The starting design was an 87-residue minibinder with three helices, modelled against a BppU N-terminal domain-containing protein from Lactobacillus.

Target sequence: MINRIILDLSKKNNSLNEIIRLRQGENNSTEIQATVTANNQVYDLGGSAVELHMKKPDYEVYVEKATINNNEIICKLTSDAVKFAGKATAYFQITNKNSVVTTEDFKLDILPALNPVKKKDPNEPQPIDLQILK

Starting design: QKMKLTKKQIIKVMKNAAEQLAKQRAEEDDDDDEDVYYYYKSYYFNYAASFLKKNYGIDFDDDDDDGEYDITPDDIINIIQKFAKEQ

Predicted complex (target, then binder):
């Protein structure tokens, strides 16, 4: 499924782009084709390097390389990007020899793959270790 | 005691608790399936995030919030474990 979006270099977060929806664990089935704008004009990507930067629903940052084709950013989402269900926010980082710029944010909604089968067992979950705060 | 947690520390506790419970759940289903693991991990984590937003007023989407909250790791763990037990 191809998702065409327009992303401005302004960070006002007033984009009219629709939320990109996909299901947890999908791989290379969702493609983003982004046109970048600045000052009401299409921004020339040239030979820049482009990365997707995503805040996953667990608030971990995920980074994935994107490509440029016909002055559009092309990003196919891998399963690693969408393993965690929930709402995610992302932007593209565009790097060239003179600058590093970022687009405004766009949103993803990663739908859960399965409803949990609840096991109502009197035996309780095992204790949780608090070591992570050390 | 004055154990206060930053939002970043709260997220770490939530992730660890959700991870441990999801591992238990995946093993119980005899699938040991990575898809089952990630389903429950996100399910438990998102429950905790919603609960803490509603009952403690924690806005996890506010990147400028560097404050501390009057909540302990045990409080967070109990919230998630109670949910896992009820489900």
């Amino acid at each position: 499924m191809i998702n065409r979006i327009i992303l401005d270099l302004s960070k006002k977060n007033n984009s009219l782009n629709e939320i990109i929806r996909l299901r947890q664990g999908e791989n290379n089935s969702t493609e983003i084709q982004a046109t970048v704008t600045a000052n009401n004009q299409v921004y020339d990507l040239g030979g820049s390097a482009v990365e997707l930067h995503m805040k996953k629903p667990d608030y971990e940052v995920y980074v994935e390389k994107a490509t440029i084709n016909n002055n559009e950013i092309i990003c196919k989402l891998t399963s690693d990007a969408v393993k965690f269900a929930g709402k995610a926010t992302a932007y593209f980082q565009i790097t060239n020899k003179n600058s590093v710029v970022t687009t405004e944010d766009f949103k993803l909604d990663i739908l859960p793959a399965l409803n949990p089968v609840k096991k109502k067992d009197p035996n309780e979950p095992q204790p949780i270790d608090l070591q992570i705060l050390k | 005691q004055k154990m206060k947690l930053t939002k970043k520390q709260i997220i770490k506790v939530m992730k660890n608790a959700a991870e441990q419970l999801a591992k238990q759940r995946a093993e119980e289903d005899d699938d040991d399936d990575e898809d089952v693991y990630y389903y429950y991990k996100s399910y438990y984590f998102n429950y905790a995030a919603s609960f803490l937003k509603k009952n403690y007023g924690i806005d996890f989407d506010d990147d400028d919030d560097d404050g501390e909250y009057d909540i302990t790791p045990d409080d967070i763990i109990n919230i998630i474990q109670k949910f896992a037990k009820e489900q």

Binder helix 2 lay against target Q24, D58, Y59, K83 to A85 and A113 to P116. Helices 1 and 3 held the target's tail, from E124 to L133, and helix 1 also reached target D58 to E60. All structures and binding outcomes here were computed, and none has been measured. Each variant made replacements in the binder and was compared with the baseline, the best design up to that point.

The first variant was I11V+Q20S+E34S. In helix 1, I11 had packed on target Y59, while Q20 lay on target I128 and hydrogen-bonded to the D129 backbone; loop residue E34 had a salt bridge to target K83. The variant was a far poorer predicted binder, with no reliable placement on the target. Shortening all three side chains may have removed several supports at once.

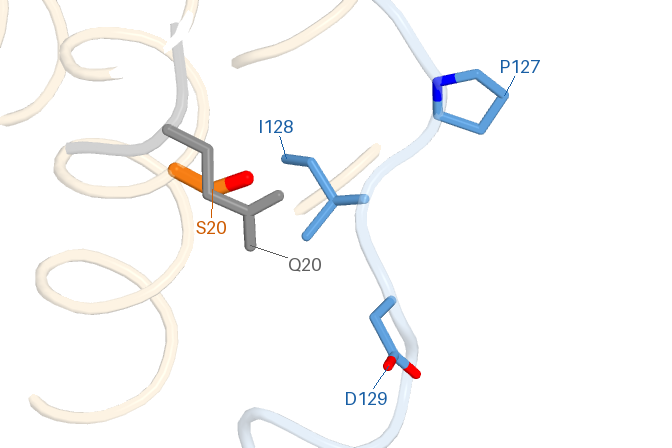
Q20S near target P127, I128 and D129, with the old side chain gray, the new one orange and target residues blue. Throughout, dashed lines are the polar contacts of just the one model drawn; the description keeps to bonds found in a majority of the models.

K41Y+A49E changed helix 2, where K41 had rested on target F84 and A49 had no lasting contact. This was a better predicted binder and became the baseline. Y41 kept F84 and added packing and a hydrogen bond to target D58, which binder K15 stopped packing against. E49 lay against target Y59 and hydrogen-bonded to it. Both side chains plausibly helped by pairing surface contact with a polar tip, though their shares were not separated.

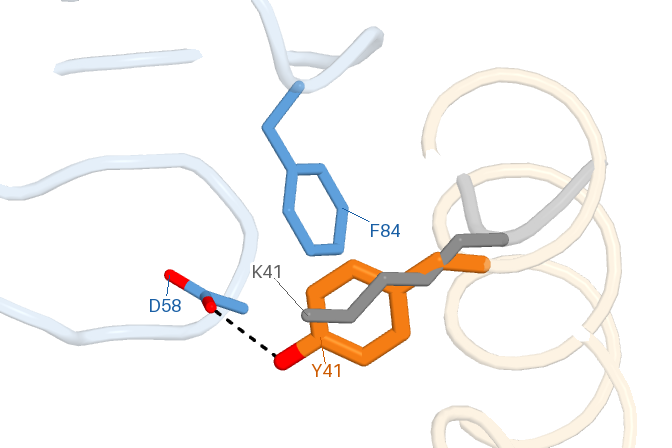
K41Y with target D58 and F84.

K15R altered a helix 1 lysine that formed salt bridges with target D58 and E60. It gave a better predicted binder and was carried forward. Arginine kept the E60 salt bridge and traded the other for a hydrogen bond to the D58 backbone. Its broad guanidinium group probably suited a site offering both a carboxylate and a backbone carbonyl.

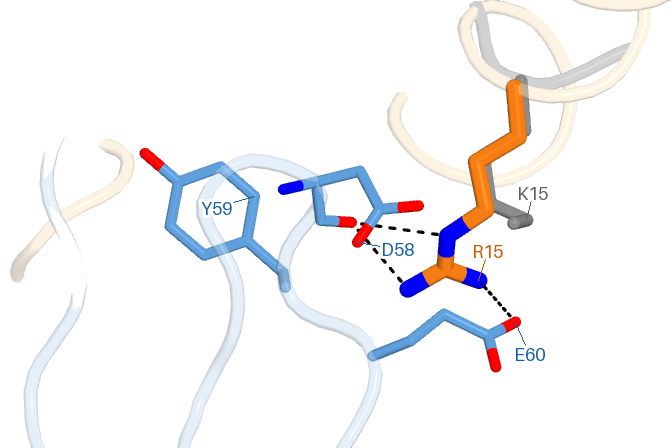
K15R with target D58, Y59 and E60.

R15W+N16L+F60V replaced that arginine, its neighbour N16, which touched target I132, and loop residue F60, which touched target Y59. A much poorer predicted binder resulted, and it could not be placed with confidence. Tryptophan cannot form the E60 salt bridge, a likely cost, but the other replacements may have contributed.

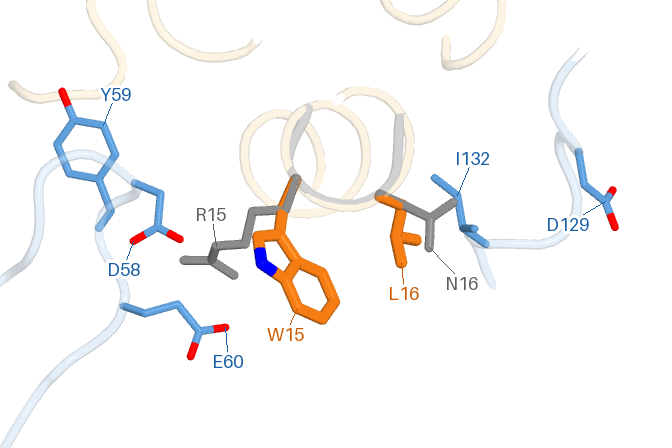
R15W and N16L laid onto the earlier pose, with target D58 to E60, D129 and I132.

Y39M+Y40L+E49I acted on helix 2. Y39 had packed on target A113 and P116, Y40 had grazed target V117, and E49 had bonded to target Y59. The variant was a far poorer predicted binder. M39 touched target L114 instead, L40 packed on V117, and I49 met Y59 without a hydrogen bond. Binder D61 took up a bond to Y59, while D63 lost its salt bridge to target K55. Greasy side chains were apparently no substitute for this set of rings and polar groups.

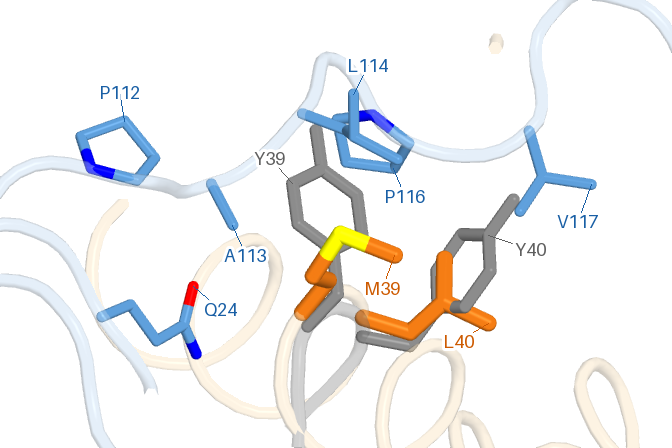
Y39M and Y40L with target Q24, P112 to L114, P116 and V117.

D35E lengthened a helix 2 residue with no steady contact. It was neither a better nor a poorer predicted binder, so the baseline stood. E35 only brushed target P116, probably too lightly to matter.

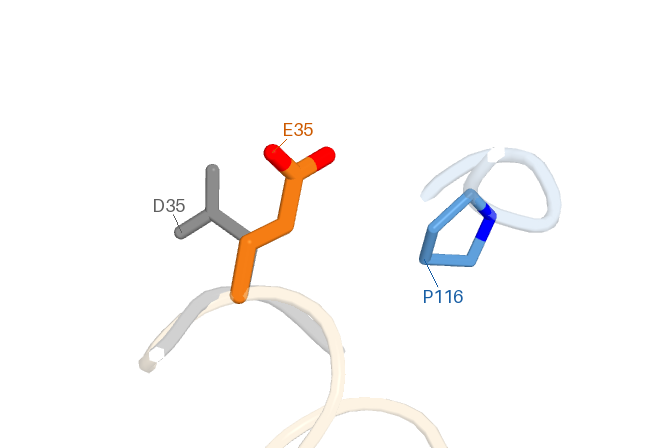
D35E with target P116.

In A17G+D30G+Y38N, A17 of helix 1 had skimmed target I128, and loop residue D30 had no regular partner. Y38 of helix 2 had packed on target K83 and F84, hydrogen-bonding to K83 and, through its backbone, to target Q24. This was a far better predicted binder and became the baseline. N38 kept all but the K83 hydrogen bond, and the glycines added no contacts. Elsewhere, binder E28 gained a salt bridge to target K119, and R15 bonded to the target Y59 backbone. Smaller residues may have let the binder settle more closely, but no single replacement could be credited.

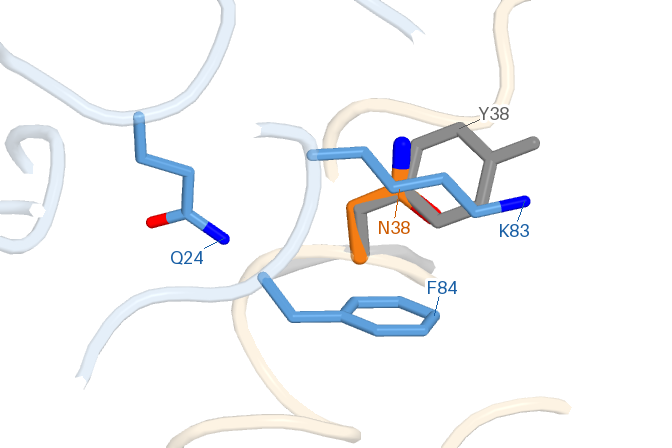
Y38N with target Q24, K83 and F84.

K12R+Y40R+E49W involved K12, at the edge of target I132; Y40, now hydrogen-bonded to target N115 and lying on V117; and E49, on target Y59. It came out a much poorer predicted binder. Neither arginine held a contact, the pose moved, and binder Q20 lost the target's tail. W49 still hydrogen-bonded to Y59, so that bond alone was not enough; its bulk or the loss of Y40 may have displaced the binder.

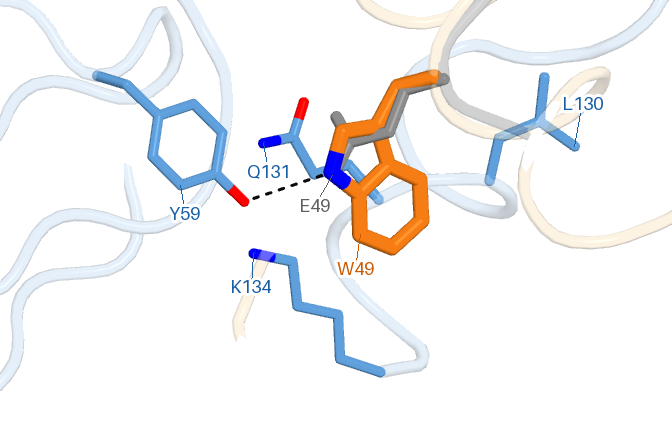
E49W with target Y59, L130, Q131 and K134, the old binder laid onto the new pose.

S42M+F45R+D61W changed S42, which hydrogen-bonded to target Q24 and the A85 backbone; F45, which packed on target D58 and Y59; and loop residue D61, which grazed Y59. The result was a far poorer predicted binder with no dependable pose. Methionine may have crowded the serine's site, and arginine may have replaced the ring's packing badly.

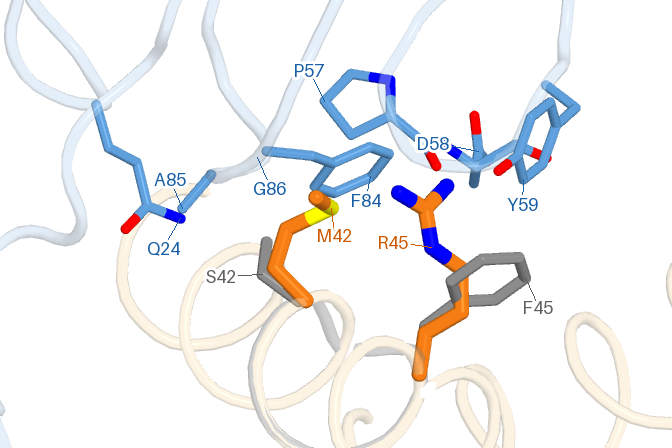
S42M and F45R laid onto the earlier pose, with target Q24, P57 to Y59 and F84 to G86.

R15E+P73V took away the arginine's bonds to target D58, Y59 and E60, along with a helix 3 proline resting on target L133. It too was a far poorer predicted binder, lacking a credible pose. Glutamate beside the target's acids would probably be repelled, although P73V was never tested alone.

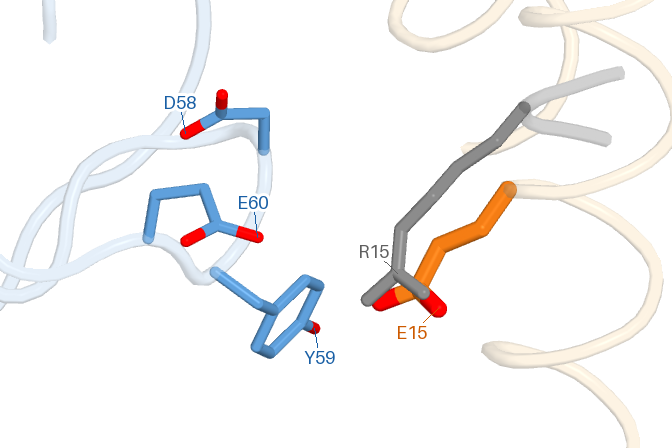
R15E with target D58, Y59 and E60.

For R25S+Y39F+K85R, the old contacts were R25 on target P122, Y39 along target A113 to P116, and K85 on target P125 with a salt bridge to E124. The variant was a comparable predicted binder and was not kept. S25 lost contact, F39 retained A113 and N115, and R85 moved to P122. The pose shifted, breaking the bonds from binder Q20 and Q24 to the tail. These losses did not explain the unchanged outcome.

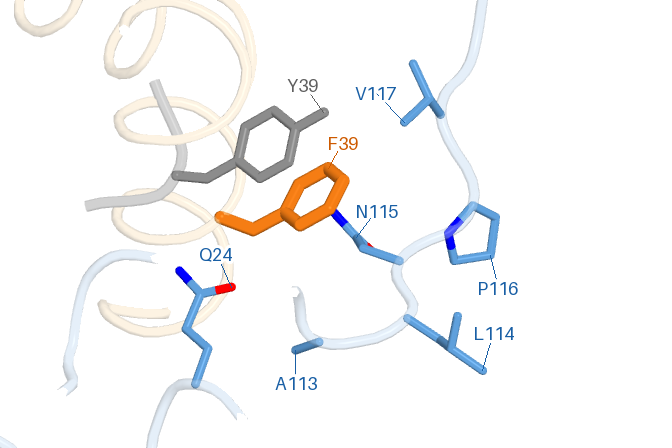
Y39F with target Q24 and A113 to V117.

S42Y replaced only the helix 2 serine, which sat against target F84 and A85 and bonded to target Q24 and the A85 backbone. This made a far poorer predicted binder. Y42 packed on target A85 and P112 but formed neither hydrogen bond, and binder E28 lost target K119. As the methionine variant had hinted, the site seemed to need a small polar side chain.

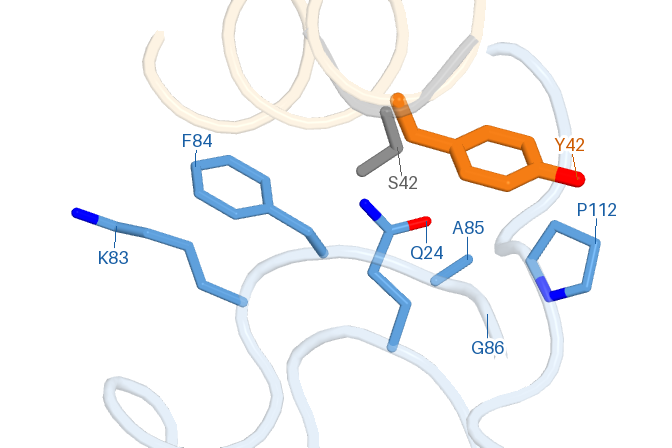
S42Y with target Q24, K83 to G86 and P112.

G17A+D29E changed helix 1, where G17 lay just within reach of target I128, and D29 touched target V117 and bonded to the K118 and K119 backbones. An equivalent predicted binder emerged, leaving the baseline in place. A17 made no steady contact, E29 only packed on K118, and binder E28 lost its salt bridge. This suggested that neither G17 nor these bonds were essential.

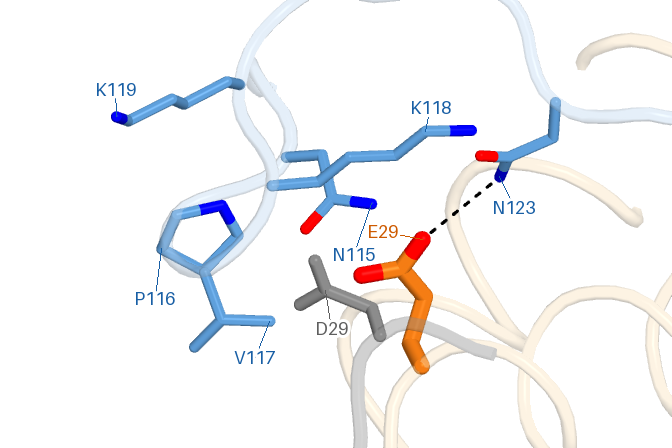
D29E with target N115 to K119 and N123.

Q20R+Y41H replaced Q20, which held target I128 and D129, and Y41, which spanned target D58 and F84. The variant was a poorer predicted binder. R20 found no partner, and H41 kept only F84. The pose shifted, and binder L21 and Q24 also let go of the tail, though R15 gained a salt bridge to D58. Histidine was probably too short to span both partners, and arginine may have fitted the tail badly.

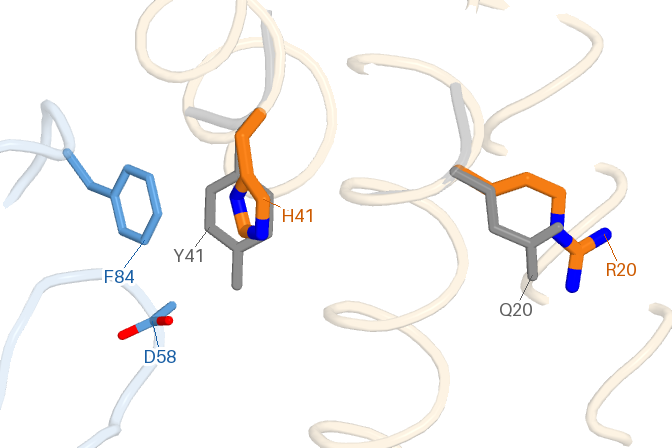
Y41H and Q20R with target D58 and F84, the old binder laid onto the new pose.

D62N neutralized a loop residue with no consistent contact. It was about as good a predicted binder and was not adopted. N62 also stayed clear of the target, so its charge probably mattered little.

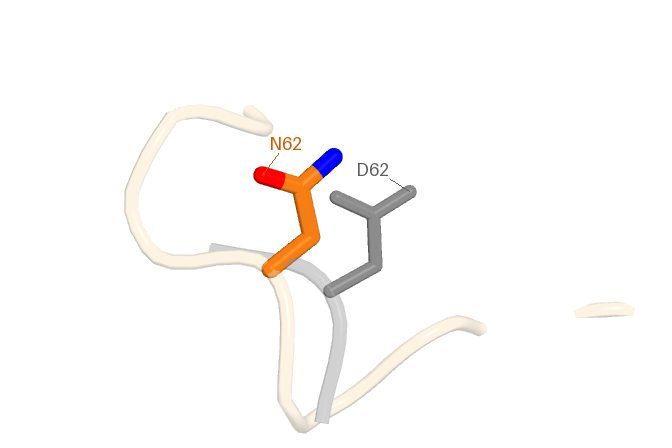
D62N, with no target residue close enough to draw.

I77V trimmed a helix 3 side chain packed on target I128 and L130. This was a similar predicted binder, and the baseline stayed. Valine kept both contacts, so the extra carbon seemed dispensable.

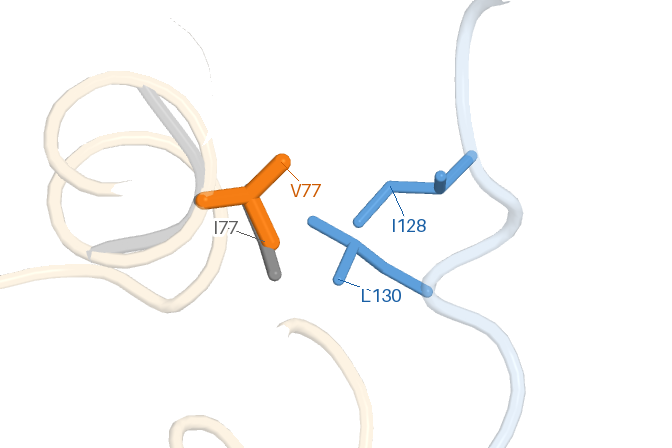
I77V with target I128 and L130.

V36A+E49Y altered helix 2 at V36, which lay on target P116 and V117, and E49, bonded to target Y59. It proved a far poorer predicted binder. A36 lost contact, Y49 packed on Y59 without a hydrogen bond, and binder D29 lost its bonds to the target backbone. Every hydrophobic or aromatic replacement of E49 had fared badly, suggesting a preference for glutamate, but each came with other changes.

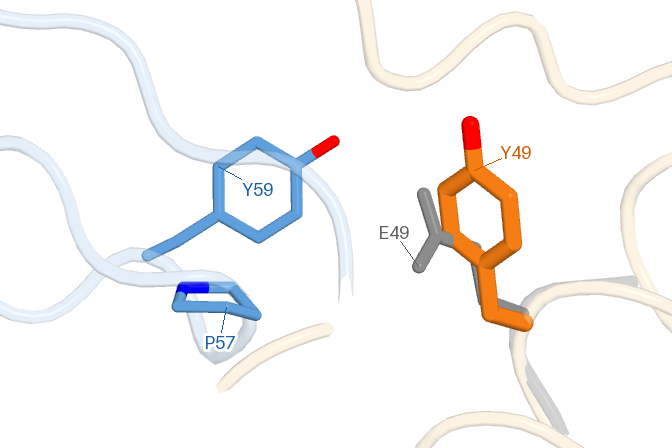
E49Y with target P57 and Y59.

The best design carried K15R+A17G+D30G+Y38N+K41Y+A49E. It was a far better predicted binder than the start, with a confidently modelled interface.

Final design: QKMKLTKKQIIKVMRNGAEQLAKQRAEEDGDDDEDVYNYYYSYYFNYAESFLKKNYGIDFDDDDDDGEYDITPDDIINIIQKFAKEQ

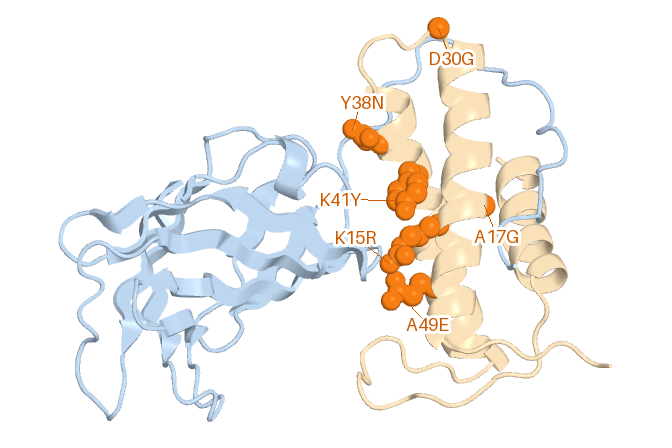
The whole final complex, with the target pale blue, the binder pale orange and side chains that differ from the start as orange spheres.

The predictions favored arginine at binder position 15, facing target D58 to E60, and a small hydrogen-bonding serine at 42, between target Q24 and A85. These had the clearest support, from single replacements. Combined replacements favored tyrosine at 41 across target D58 and F84, glutamate at 49 on target Y59, and asparagine at 38 together with the glycines. They also supported keeping binder V36, Y40 and an aromatic residue at 39 along target A113 to V117, F45 against target Y59, and Q20 on the tail, where either isoleucine or valine served at 77. The changes to avoid were bulk at 42 and, less certainly, loss of the positive charge at 15 and hydrophobic or aromatic side chains at 49.